The target is a type II toxin-antitoxin system RelE/ParE family toxin from Longimicrobium sp.

Target sequence: MAHRLIWSTRATADLQRIAQYIKRDSAATAEIVLTKVTGLVRRLQRFPLSGRIVPEWEQVAYREIIVYDYRIIYKVGLDTASIITIMHARRRFPKRPPRVRFPS

Starting nanobody, numbered sequentially like the target: EVQLVESGGGLVRAGGSLRLSCAASLRFFSDPLRSIGWFRQDPGKEREFVAAIARQINFTSYPDSVKGRFTISKDNARNAVYLQMNNLKPEDTAVYYCAVSDIVSIRSGTYDYWGQGTQVTVSS

Predicted complex (target, then binder):
Amino acid sequence: MAHRLIWSTRATADLQRIAQYIKRDSAATAEIVLTKVTGLVRRLQRFPLSGRIVPEWEQVAYREIIVYDYRIIYKVGLDTASIITIMHARRRFPKRPPRVRFPS
Amino acid sequence: EVQLVESGGGLVRAGGSLRLSCAASLRFFSDPLRSIGWFRQDPGKEREFVAAIARQINFTSYPDSVKGRFTISKDNARNAVYLQMNNLKPEDTAVYYCAVSDIVSIRSGTYDYWGQGTQVTVSS
């Protein structure tokens, strides 16, 4: 049974910012990155445990997939996969999972 | 269930304009990170990408053949997406399809939901 995929408002804004940044140099590259990111995230509906557990945090429900230089952070629930944030892999990692909002 | 209905096709002289509409059942366009695309097809050919929009990240994409002439836009209040086609050429003659994907893409194979199509004919 597939998990329901939910994007937080923060994760959506992160992806938008990343795409716009790349697009300034290459629209074709921005499309490739967006296709790869959204395609990998869609696969979490069938394979929610495919990302590795976020090693920096104690809560095992938080997982990540890494694509290019980005960490896609998500939380696995009973029947959901919630995309929490997308951050550059070289950024300082927060000590605790960020609190995020989801669109109603 | 998702249903997509295209409208606005027709016959127009070269240099003219048309506006195609794609309406979806339910509040389909409020879902995050869905990509809506327009494709066109001549008989016996594969579908050609024309325009795409990923609404939540303000992403639009066009091939060079229509860039500057075609504009994709959305109307959240009407739950609809539009394709404004200006300076039409006979080469733009085709059946135009609206389609939706759960990933951002310009490739027709990634689109899961398709409308029935609307004919656009551009005469010399």

All structures and effects here come from comparing computed predictions, and none is measured.

## Mutant 1: position 57

What happens if the binder's CDR2 takes I to Y at position 57?

Prediction: The mutant binds worse than the starting design, our first reference. I57 rests against the target's helical residues L15, Q16 and L34, whereas with Y57 the model cannot place the binder reliably. A long ring with a hydroxyl may fit poorly against the two leucines.

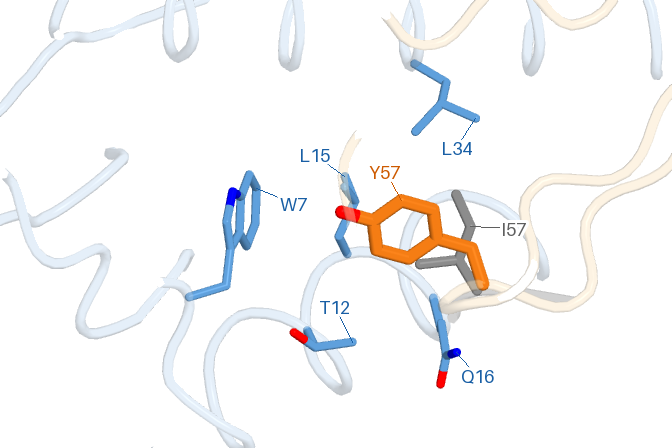
I to Y at position 57 near target L15, Q16 and L34, with the old side chain gray, the new one orange and target residues blue. The close-ups each come from a single predicted structure, whose polar contacts are dashed; the description keeps to bonds found in a majority of the models.

## Mutant 2: positions 57 and 107

How does the binder fare with I to Q at position 57 and R to G at position 107?

Prediction: It is expected to bind worse, and its placement is uncertain. Q57 puts a polar amide where I57 meets the target's leucines, while R107, in CDR3, has no stable contact to lose. Either replacement could be responsible.

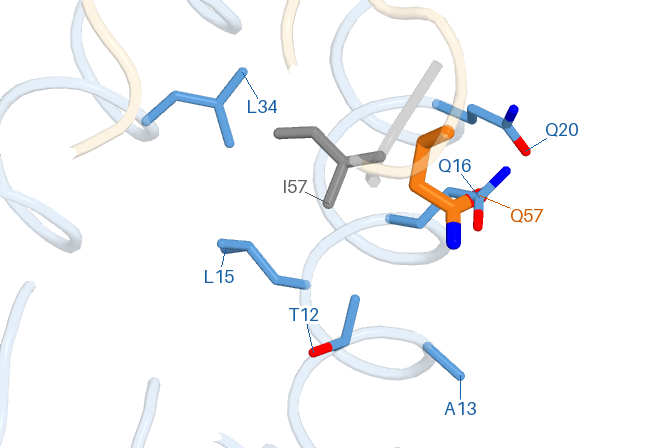
I to Q at position 57, overlaid on the reference pose, near target L15, Q16 and L34.

## Mutant 3: position 33

What does L to R at position 33, in the binder's CDR1, do?

Prediction: Modelled binding is worse. L33 lies against the target's W7, on a strand, and L15. No dependable pose emerges with R33, perhaps because a charge is costly to bury on this hydrophobic patch.

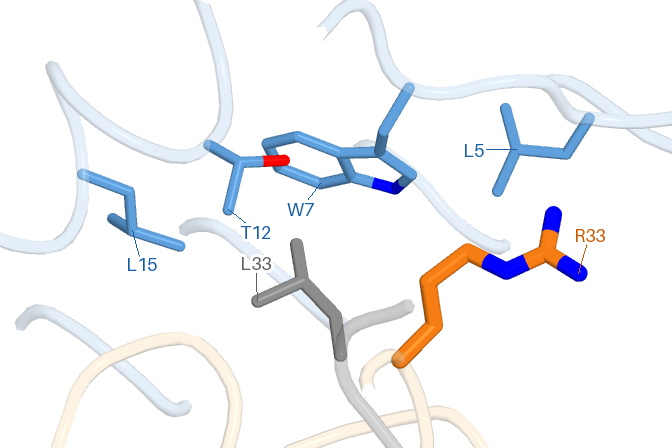
L to R at position 33 near target W7 and L15.

## Mutant 4: position 104

And V to F at position 104, in the binder's CDR3?

Prediction: This mutant is predicted to bind far better and becomes the reference. V104 contacts the target's L34 and T38; F104 contacts E31 and L34, keeping the backbone hydrogen bonds to T35 and T38. The ring plausibly covers more of this helix. Elsewhere, binder I57 gains a backbone hydrogen bond with target Q16, and binder D112 loses its salt bridge to target R42.

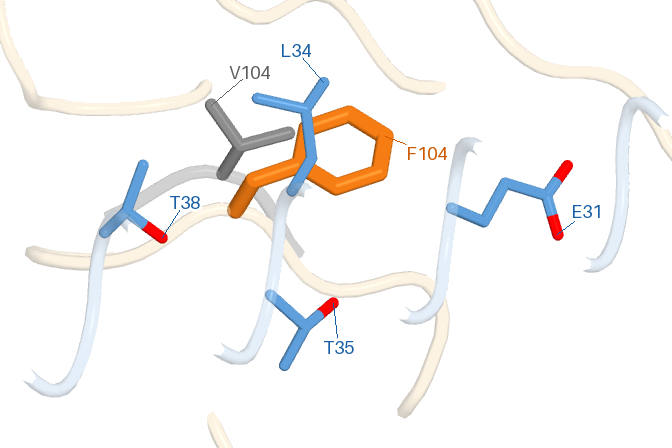
V to F at position 104 beside target E31, L34, T35 and T38.

## Mutant 5: position 106

What follows from I to F at position 106, in the same loop?

Prediction: Far worse binding is expected. Both I106 and F106 lean on the target's E31, so the contacts do not explain the loss. The ring may be too bulky here.

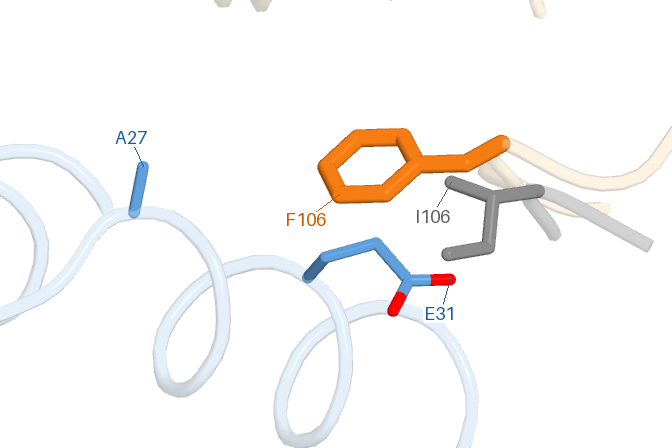
I to F at position 106 near target A27 and E31.

## Mutant 6: positions 33 and 59

What if the binder carries L to P at position 33 and F to Y at position 59?

Prediction: The pair is predicted to bind worse. P33 touches target W7 and L15, where the reference's L33 touches only W7. Y59 keeps F59's contacts with target A19, K23, A30 and L34, adds E31, and hydrogen bonds to A27's backbone. The salt bridge from binder D112 to target R42 also returns. These gains leave the decline unexplained, and neither replacement can be singled out.

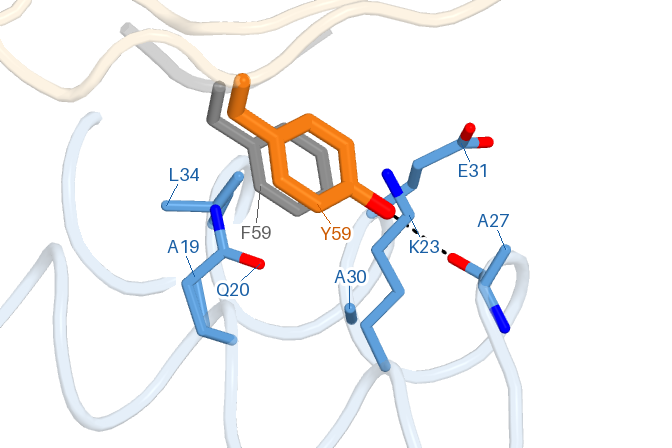
F to Y at position 59 among target A19, K23, A27, A30, E31 and L34.

## Mutant 7: position 104

How does F to H at position 104 compare with the reference?

Prediction: It binds worse in the model. H104 contacts target T38 but loses F104's packing on E31 and L34 and both backbone hydrogen bonds. Binder N58 and T60 gain hydrogen bonds to target Q20 and K23, while I57 loses its bond to Q16. A smaller, polar ring seems a poor substitute against the target's L34.

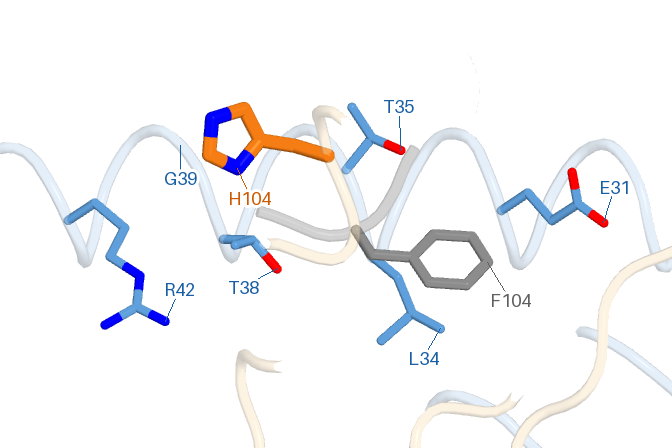
F to H at position 104 near target E31, L34, T35 and T38.

## Mutant 8: position 105

What about S to D at position 105, in the binder's CDR3?

Prediction: Computed binding is far worse. S105 only grazes target T35, and D105 holds no lasting contact. Despite some gains in CDR1 and CDR2, binder D102 and I103 lose their packing on target R42 and G39 respectively, suggesting that the loop sits differently.

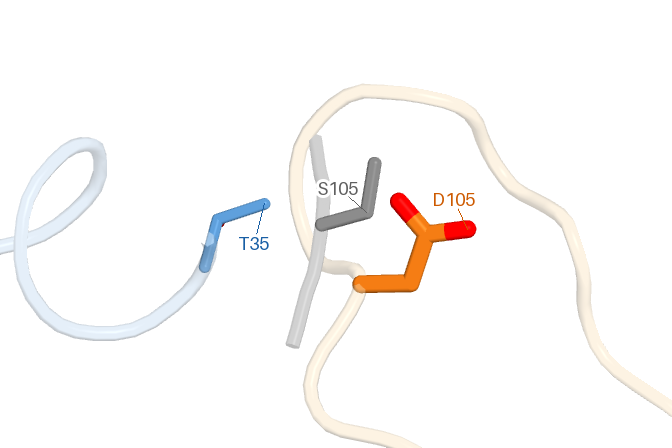
S to D at position 105 near target T35.

## Mutant 9: positions 31 and 106

What comes of combining D to N at position 31 with I to F at position 106?

Prediction: This binder is expected to bind far worse. In CDR1, N31 brushes target W7, where D31 has no regular partner. F106 has only a marginal hold on target E31, which I106 packs against. F106 alone already gives a large loss, so N31's effect remains unclear.

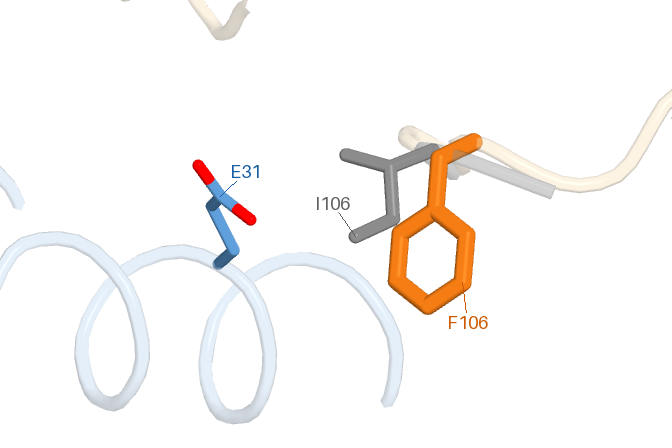
I to F at position 106 beside target E31.

## Mutant 10: positions 31 and 105

Now, what about D to N at position 31 with S to L at position 105?

Prediction: The model has it binding far worse. Binder N31 again brushes target W7, and L105 loses serine's light touch on target T35. Some packing appears elsewhere, but binder D102 comes off target R42, and I103 off T38 and G39. This resembles the D105 mutant, though the two replacements cannot be separated.

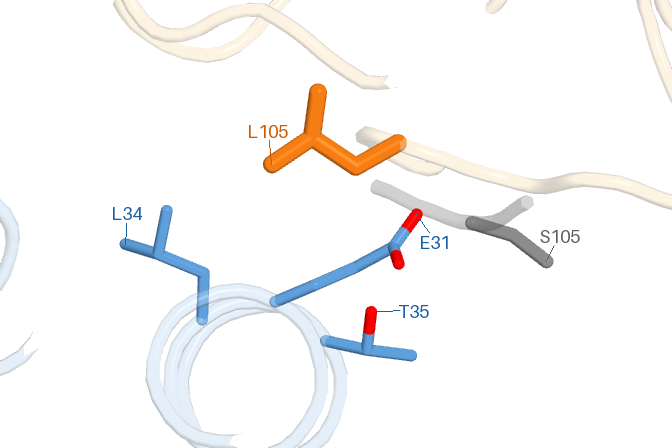
S to L at position 105 near target E31, L34 and T35.

## Mutant 11: position 59

What is the effect of F to Q at position 59, in the binder's CDR2?

Prediction: Much worse binding is predicted, with no trustworthy pose. F59 spans target A19, K23, A30 and L34. Two alanines, a leucine and a lysine's stem offer a largely nonpolar surface, which a flexible amide probably covers poorly.

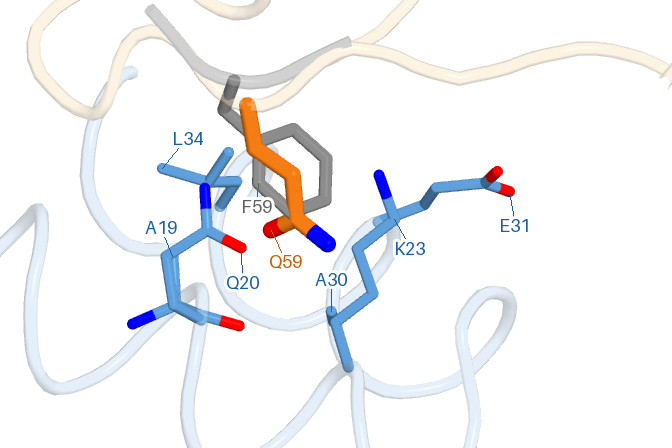
F to Q at position 59, overlaid on the reference pose, near target A19, K23, A30 and L34.

## Mutant 12: position 106

Does I to R at position 106 help or hurt?

Prediction: The mutant is computed to bind worse. R106 trades I106's packing on target E31 for a salt bridge with it. Exposed charge pairs often yield little, and the results with both F and R suggest that this position prefers a compact side chain.

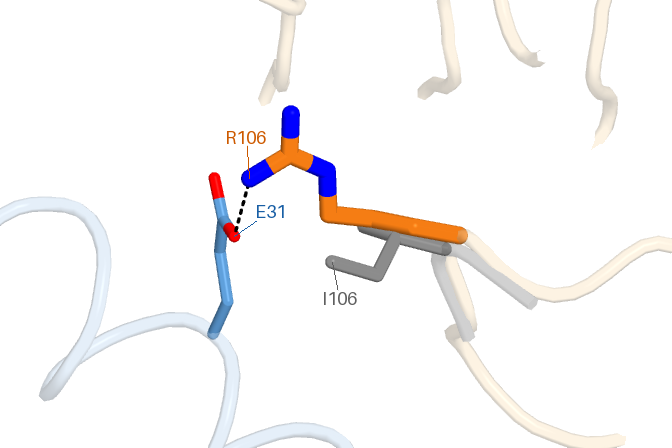
I to R at position 106 beside target E31.

## Mutant 13: positions 56 and 57

Where do Q to Y at position 56 and I to Q at position 57 leave the binder?

Prediction: It should bind far worse, and the model settles on no clear pose. Q56 only skims target T12, but I57 contacts T12, L15, Q16 and L34. Every mutant lacking I57 loses a reliable placement, which casts suspicion on Q57 without clearing Y56.

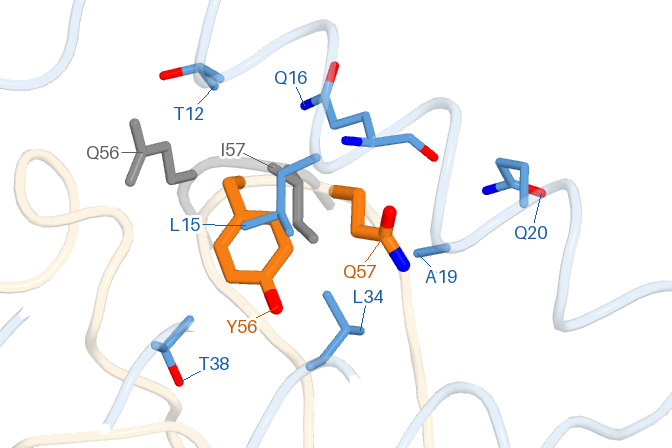
Q to Y at position 56 and I to Q at position 57 near target T12, L15, Q16 and L34.

## Mutant 14: position 105

How does the binder respond to S to K at position 105?

Prediction: Its expected binding is worse. K105 gives up serine's faint contact with target T35, and binder D102 again leaves target R42. With acidic, hydrophobic and basic side chains all appearing in poorer mutants, serine's small size may be what matters.

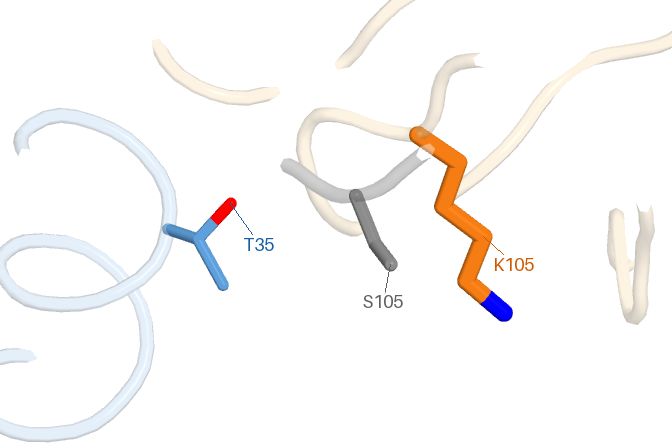
S to K at position 105 near target T35.

## Mutant 15: position 104

What does F to Q at position 104 bring?

Prediction: Binding is modelled as far worse, and the pose shifts. Like H104, Q104 contacts target T38 without F104's packing on E31 and L34 or its backbone hydrogen bonds. Binder F59 also loses target A19. Taken together, V, F, H and Q suggest that this site rewards a large hydrophobic side chain.

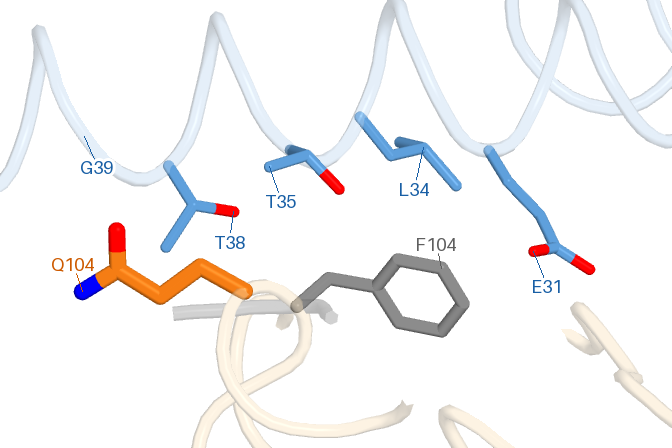
F to Q at position 104 near target E31, L34, T35 and T38.

## Mutant 16: positions 56 and 102

What happens with Q to L at position 56 and D to L at position 102?

Prediction: The mutant is predicted to bind better and becomes the reference. Binder L56 packs against target W7 and T12, where Q56 merely skims T12. Binder L102 keeps D102's packing on target R42 and adds a backbone hydrogen bond to it. Leucine plausibly suits both the tryptophan ring and the arginine's stem, but neither replacement is tested alone.

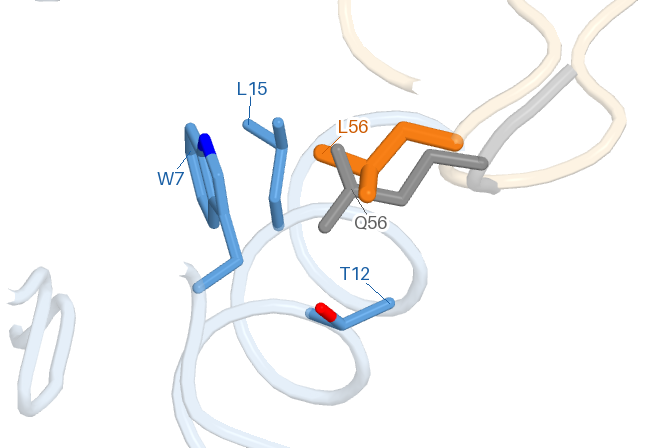
Q to L at position 56 near target W7, T12 and L15.

## What the target wants

The best design carries L56, L102 and F104. It is predicted to bind far better than the starting nanobody, with a confidently modelled interface.

Final sequence: EVQLVESGGGLVRAGGSLRLSCAASLRFFSDPLRSIGWFRQDPGKEREFVAAIARLINFTSYPDSVKGRFTISKDNARNAVYLQMNNLKPEDTAVYYCAVSLIFSIRSGTYDYWGQGTQVTVSS

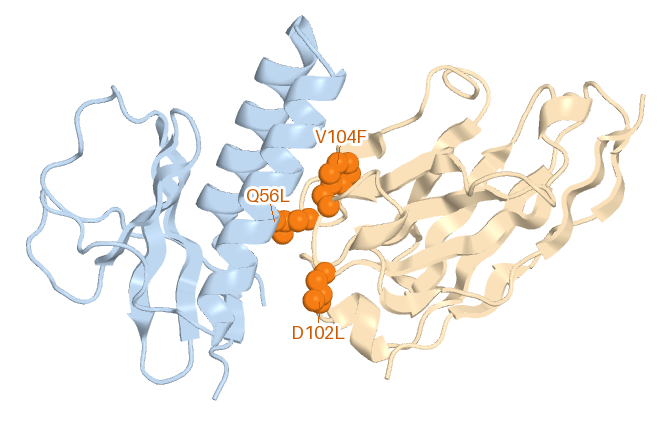
The final complex, with the target pale blue, the binder pale orange and side chains that differ from the start as orange spheres.

The predictions favor hydrophobic side chains along the target's helices: binder F104 against E31 and L34, I57 against L15, Q16 and L34, and F59 across A19, K23, A30 and L34. Backbone hydrogen bonds from F104 to target T35 and T38 accompany this packing, while binder I103 covers T38, G39 and R42.

Toward the target's W7, they favor keeping binder L33, and adding L56 together with L102, which meets R42. In the final model, binder D31 also forms a salt bridge with R42. Small S105 and compact I106 are the binder's preferred neighbors for F104.

The predictions disfavor polar replacements at binder positions 57, 59 and 104, arginine at 33, and larger side chains at 105 and 106. An extra hydrogen bond or salt bridge does not by itself promise better predicted binding.